Redesigning a nanobody against the bacterial toxin RelE

The starting design is a 122-residue nanobody that meets its target, the addiction module toxin RelE, mainly through its CDR2 and CDR3 loops.

Target sequence: MSRRIVFRPEAEDDVLEVRQWYESRRAGLGNEFGQAVDALMTRIGANPFLFQRVHLETRRAVLSDFPYAIYFRPTDDEIVVLAVHGRQDPSRWRTRA

Starting design: QVQLVESGGGLVQAGGSLRLSCAASGSIFSDYHFGWYRQAPGKQRELVAVITSSGRTDYADSVEGRSTISSDNAKNTVYLQLSSLKPEDTAVYYCNADLVEANDDAEDYDYWGQGTQVTVSS

Predicted structure:
Amino acid sequence: MSRRIVFRPEAEDDVLEVRQWYESRRAGLGNEFGQAVDALMTRIGANPFLFQRVHLETRRAVLSDFPYAIYFRPTDDEIVVLAVHGRQDPSRWRTRA
Amino acid sequence: QVQLVESGGGLVQAGGSLRLSCAASGSIFSDYHFGWYRQAPGKQRELVAVITSSGRTDYADSVEGRSTISSDNAKNTVYLQLSSLKPEDTAVYYCNADLVEANDDAEDYDYWGQGTQVTVSS
Repeated sequence: MSRRIVFRPEAEDDVLEVRQWYESRRAGLGNEFGQAVDALMTRIGANPFLFQRVHLETRRAVLSDFPYAIYFRPTDDEIVVLAVHGRQDPSRWRTRA
Repeated sequence: QVQLVESGGGLVQAGGSLRLSCAASGSIFSDYHFGWYRQAPGKQRELVAVITSSGRTDYADSVEGRSTISSDNAKNTVYLQLSSLKPEDTAVYYCNADLVEANDDAEDYDYWGQGTQVTVSS
């Protein structure tokens, strides 16, 4: 049985912010970003431990078509999504770990 | 493992242009997103431009319309063309390679060059 996926509020805000930015660049591009996040979350749900650990139990999955990564922590029964952001400053997601 | 070496920086007059190069060795180019970042004295490092492993490009608002990121897979090189340069573009520019399909607890997942200085005089 796969783990339940839970987005922290800050990670939901990350996704909305990035979707809005892409939509301002081109109509529909925000939806493409959201679909890429959903597809990567499906891969994470199938096997979260295949993804590189970047700090303590926090792991990182990179979107293939967008320069963003999903930061998450698997627990016994959940995959907790902490952040979705580009590689600018690693401390931005560590405060949410 | 990937090694990144930037070149093409230097002193240029405002309104001028520069092309920065990033030679990437030790990698399959399609495995990485490549990006250019910059850091001015006393400021945080900021994204300038990125090209994804699939070829999509994104630009920071501050350089939109006057910068182009591109890649030459045959030469394993990523380029950043900057035009209409302004004194506020003065910074050390860094090349970055970010591994897309990291599937192990590998020690490193991103790589940085040593940087190349760009100085824009008025």

Residues are numbered sequentially along each chain, not by an antibody scheme. CDR2 lies against the target's loop around D65, F66 and P67, while CDR3 reaches target Q52 and forms salt bridges with target R43, R60 and R87. All structures and binding changes here are computed predictions, not measurements. Each round edits the incumbent, the best binder so far.

Does binding rise after N to T at position 103 and A to D at position 106, both in CDR3? Yes, it is predicted to rise, and both edits carry forward. N103 only grazes target L50, whereas T103 makes a backbone hydrogen bond to target Q52. Position 106 keeps its own bond to Q52, and binder A102 and D104 gain bonds to the backbone of target Q52 and R53. The loop probably sits better, though neither edit can be credited alone.

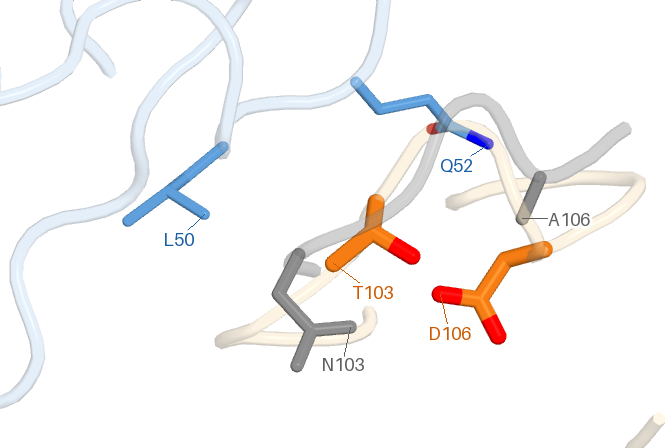
Positions 103 (N to T) and 106 (A to D) near target L50 and Q52, with old side chains gray, new ones orange and target residues blue. Each close-up shows one of several predicted models, with close polar atoms joined by dashes; a bond that most other predictions lack is treated as absent in the text.

Is binding improved by R to I at position 56 in CDR2, with N to Y at 96, Y to T at 109 and D to Q at 110 in CDR3? No, predicted binding declines sharply. I56 gives up arginine's salt bridge to target E32, Q110 loses the one to target R87, and T109 no longer reaches target V54 or R60. New contact between Y96 and target P90 apparently cannot compensate.

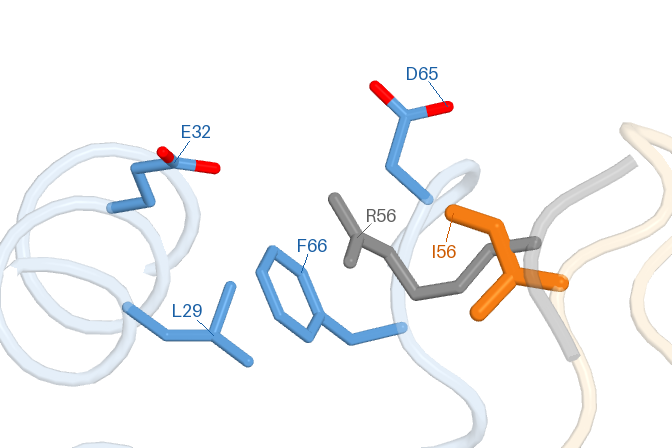
R to I at position 56, with target L29, E32, D65 and F66.

How would affinity compare with only Y to I at position 109? It is predicted to be much lower. The tyrosine lies against target Q52, V54 and R60, and isoleucine misses V54. A hydrophobic side chain alone seems insufficient without the ring's breadth and reach.

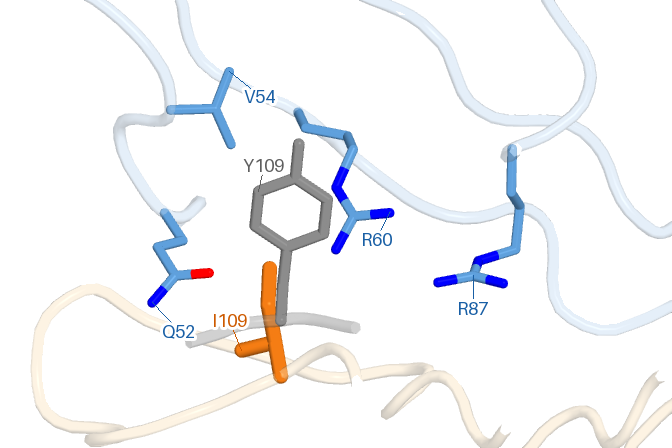
Y to I at position 109, with target Q52, V54, R60 and R87.

Does binding rise after Y to D at position 109? No, it falls steeply in the prediction. An acid might seem suited to target R60, but the short aspartate only brushes R60 and Q52, forming no salt bridge. This again suggests that the site needs its surface covered.

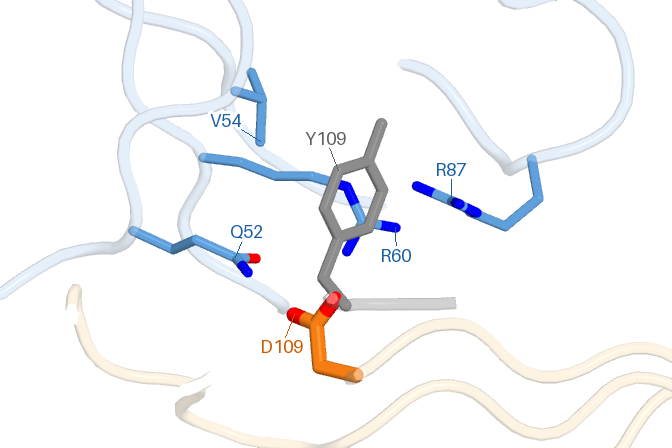
Y to D at position 109, with target Q52, V54, R60 and R87.

Is binding improved by T to V at position 103 and D to N at position 104? No, modelled binding declines. V103 loses the backbone bond to target Q52, and neutral N104, though it bonds to Q52, gives up salt bridges to target R53 and R59. Both edits roughly preserve shape, so the lost hydroxyl or charge may be responsible.

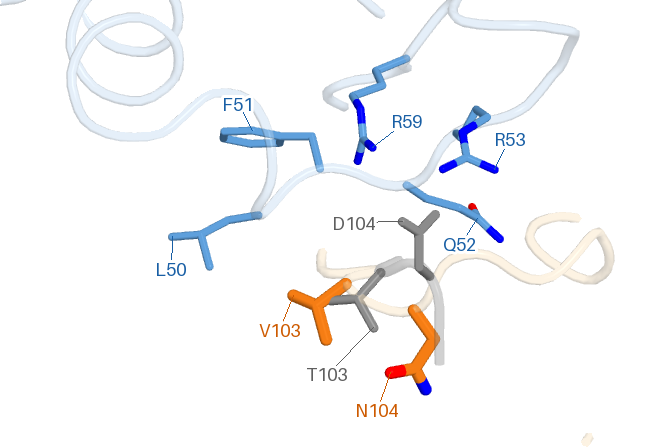
D to N at 104 and T to V at 103, with target L50, F51, Q52, R53 and R59.

How would affinity compare with only S to V at position 53 in CDR2? It is predicted to be higher, and V53 joins the incumbent. Serine hardly meets target S64, while valine rests against it. The branched side chain probably fills spare room, outweighing a lost backbone bond from binder Y59 to target R25.

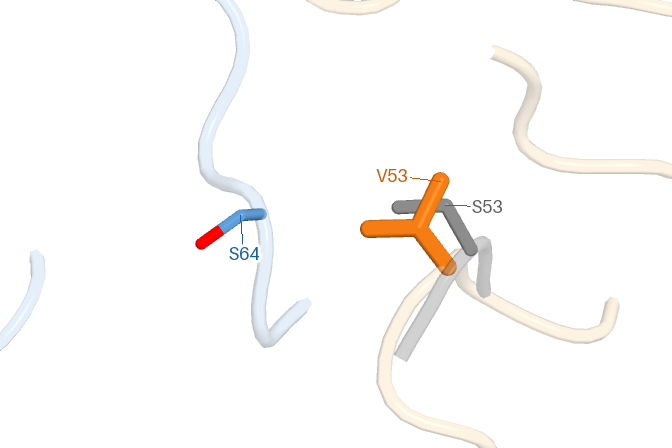
S to V at position 53, beside target S64.

Does binding rise after T to L at position 52 in CDR2 and Y to Q at position 109? No, a large fall is predicted. L52 keeps threonine's contacts with target D65, F66 and P67, but its neighbours V53 and S54 lose their hold on target S64 and D65. Q109 hydrogen-bonds to target R60 yet leaves Q52 and V54. Losing the tyrosine could be enough, and leucine's bulk may add to the cost.

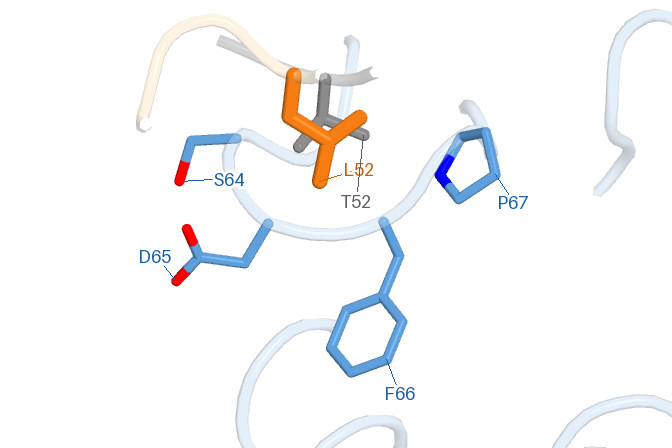
T to L at position 52, with target S64, D65, F66 and P67.

Is binding improved by D to N at position 58 in CDR2 and L to S at position 99 in CDR3? No, computed binding declines. N58 keeps the same contacts with target W21, Y22 and P67, and S99 gains a backbone bond to target R60. The edited sites do not explain the decline, although elsewhere binder E101 loses its salt bridge to target R43.

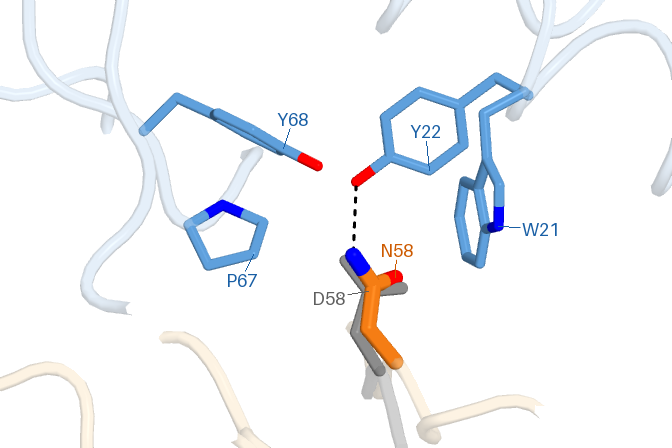
D to N at position 58, with target W21, Y22, P67 and Y68.

How would affinity compare with S to H at position 54, D to F at 58, V to Y at 100 and D to H at 108? It is expected to be much lower. H54 loses the hydrogen bond to target D65, F58 leaves target W21, and binder R56 comes away from target F66. Y100 adds contact with target L63, while position 108 stays peripheral. The added rings may crowd the interface, but none is tested alone.

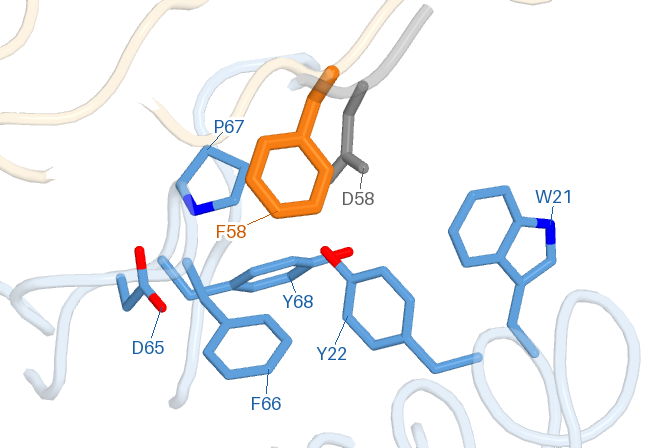
D to F at position 58, with target W21, Y22, D65, F66, P67 and Y68.

Does binding rise after T to S at position 52, R to Y at 56, T to G at 103 and D to A at 106? No, predicted binding falls a long way, and the binder cannot be placed reliably, so its new contacts are unknown. The replaced residues engage target E32, Q52 and D65 through P67, so both loops may be weakened at once.

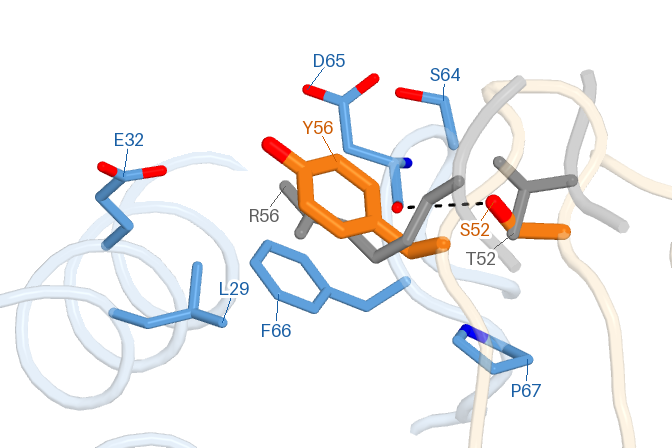
R to Y at 56 and T to S at 52, with target L29, E32 and S64 through P67.

Is binding improved by I to N at position 28 and F to Y at 34 in CDR1, with S to A at 54 and D to L at 58? Yes, predicted binding improves, and all these edits carry forward. Neither CDR1 position contacts the target steadily, before or after. A54 stays against target D65 without the hydrogen bond. L58 leaves target Y22 but lies against W21, P67 and Q88, and framework Y37 gains contact with target P90. Leucine plausibly suits the nonpolar tryptophan and proline better than aspartate, though its contribution is not isolated.

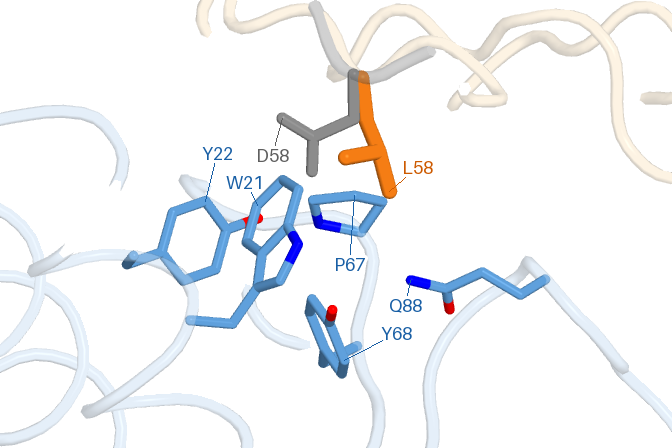
D to L at position 58, with target W21, Y22, P67, Y68 and Q88.

How would affinity compare with V to P at position 50 in CDR2 and D to E at position 104? The prediction is much lower affinity. P50 still touches target P67, and E104 keeps the salt bridges to target R53 and R59, though its backbone partner shifts from R53 to L50. Binder V53 and A54 lose contact with target S64 and D65, perhaps because proline distorts the strand leading into their loop.

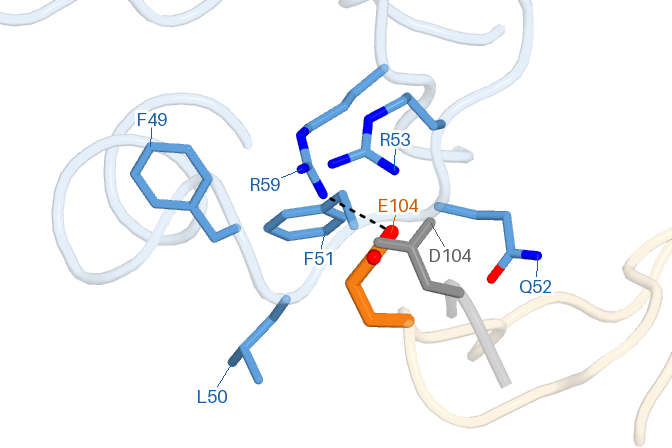
D to E at position 104, with target F49 through R53 and R59.

Does binding rise after T to Q at position 103 and E to H at position 107 in CDR3? No, it is predicted to drop sharply. Q103 loses the backbone bond to target Q52, while position 107 only skims Q52 either way. Binder Y37 also lets go of target R87 and P90. A changed loop shape or the lost negative charge could contribute.

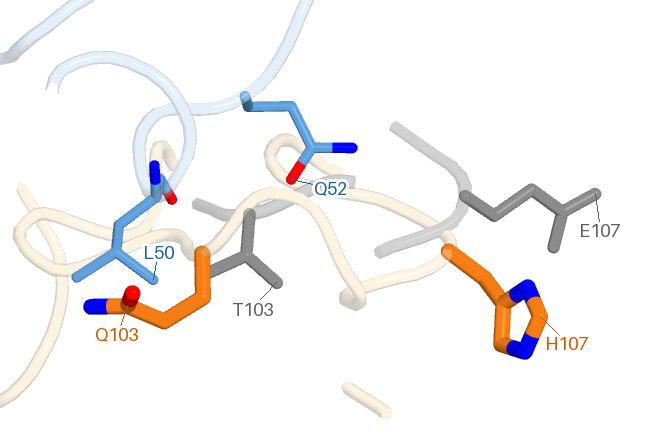
T to Q at 103 and E to H at 107, with target L50 and Q52.

Is binding improved by R to M at position 56 and T to N at position 103? No, modelled binding declines greatly. N103 retains the backbone bond to target Q52. M56 still touches target F66 but loses the salt bridge to E32 and the hydrogen bond to the D65 backbone. Arginine's charged tip probably matters, despite lying near target R26, although undoing T103 may also cost something.

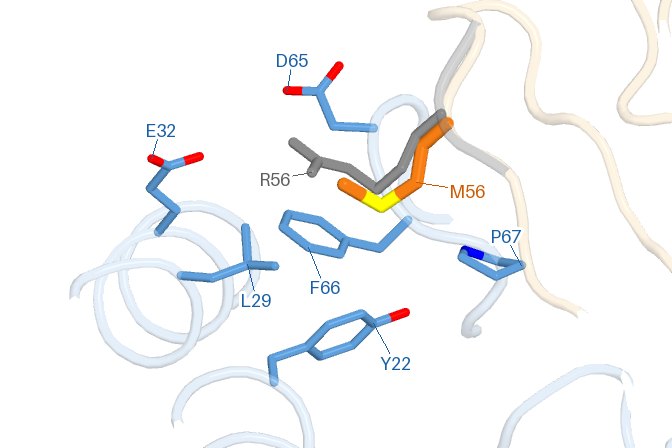
R to M at position 56, with target Y22, L29, E32, D65, F66 and P67.

How would affinity compare with V to F at position 100 and D to M at position 104? It is predicted to be far lower, with no dependable bound structure to inspect. Valine fits against target V62 and S64, where a ring may be too large, and methionine cannot replace aspartate's salt bridges to target R53 and R59.

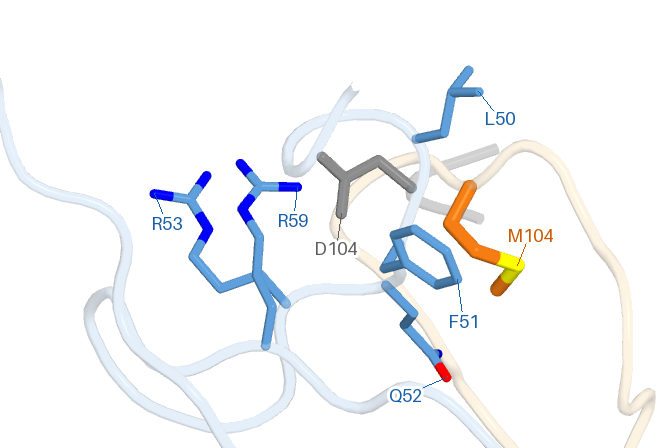
D to M at position 104, with target L50, F51, Q52, R53 and R59.

Does binding rise after D to K at position 108 and D to Q at position 110? No, computed binding falls steeply. Position 108 remains at the fringe of target Q52, but Q110 loses the salt bridge to target R87 and all steady contact. Making CDR3 less acidic probably suits this arginine-rich surface poorly.

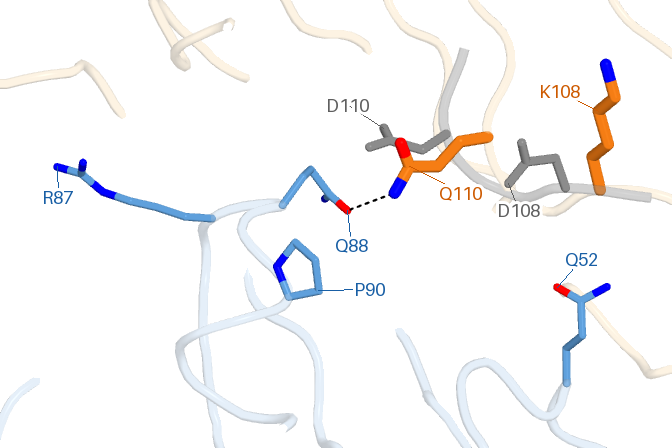
D to Q at 110 and D to K at 108, with target Q52, R87, Q88 and P90.

Is binding improved by V to P at position 53 and A to G at position 54? No, a large decline is predicted. P53 scarcely reaches target S64, G54 loses target D65, and binder L58 leaves target W21. Besides removing contact, proline and glycine may reshape the CDR2 turn.

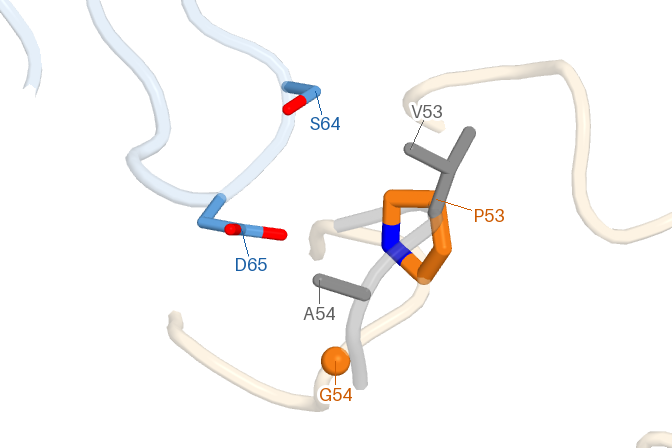
V to P at 53 and A to G at 54, with target S64 and D65.

How would affinity compare with only D to Y at position 110? It is expected to be much lower. Tyrosine touches and hydrogen-bonds to target Q88, but the salt bridge to R87 disappears, as does binder Y37's contact with target P90. As a lone edit, this gives the clearest sign that position 110 needs its acid.

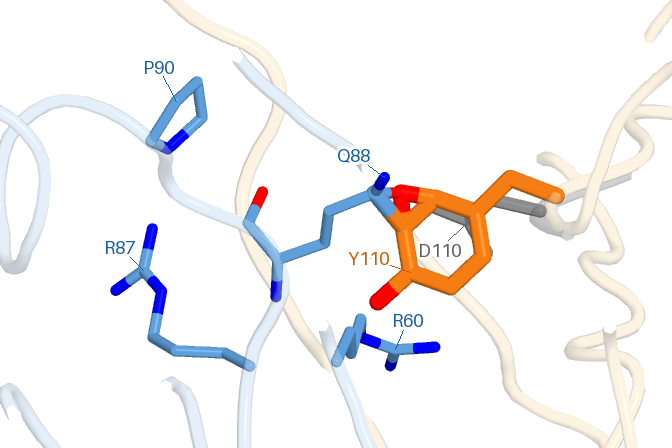
D to Y at position 110, with target R60, R87, Q88 and P90.

The best design overall carries N28, Y34, V53, A54, L58, T103 and D106. It is predicted to bind far better than the start, with a confidently modelled interface.

Final design: QVQLVESGGGLVQAGGSLRLSCAASGSNFSDYHYGWYRQAPGKQRELVAVITVAGRTLYADSVEGRSTISSDNAKNTVYLQLSSLKPEDTAVYYCNADLVEATDDDEDYDYWGQGTQVTVSS

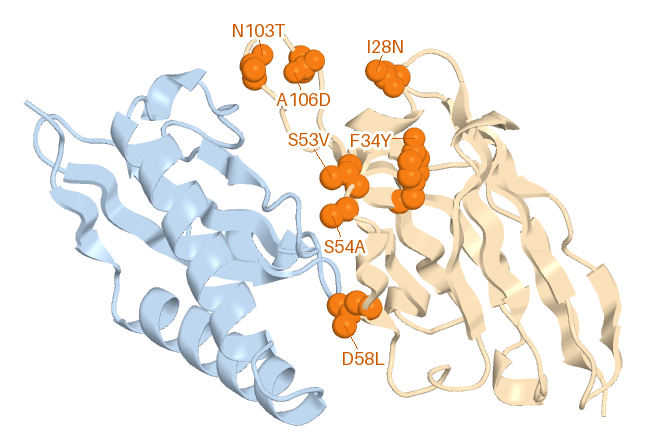
The final complex, target pale blue and binder pale orange, with side chains that differ from the start as orange spheres.

Against RelE, the predictions favor an acidic CDR3, with D110 paired to target R87, D104 to R53 and R59, and the untested D98 and E101 to R60 and R43. They favor a broad aromatic, Y109, across target Q52, V54 and R60, and T103 within a loop that hydrogen-bonds to Q52 through its backbone. In CDR2 they favor R56 reaching target E32 and modest nonpolar side chains: V53 at target S64 and, less certainly, A54 at D65 and L58 at W21 and P67. They disfavor replacing Y109 or removing those charges and, on the evidence of combined edits only, putting proline or glycine into CDR2 or bulky rings at positions 54, 58 and 100.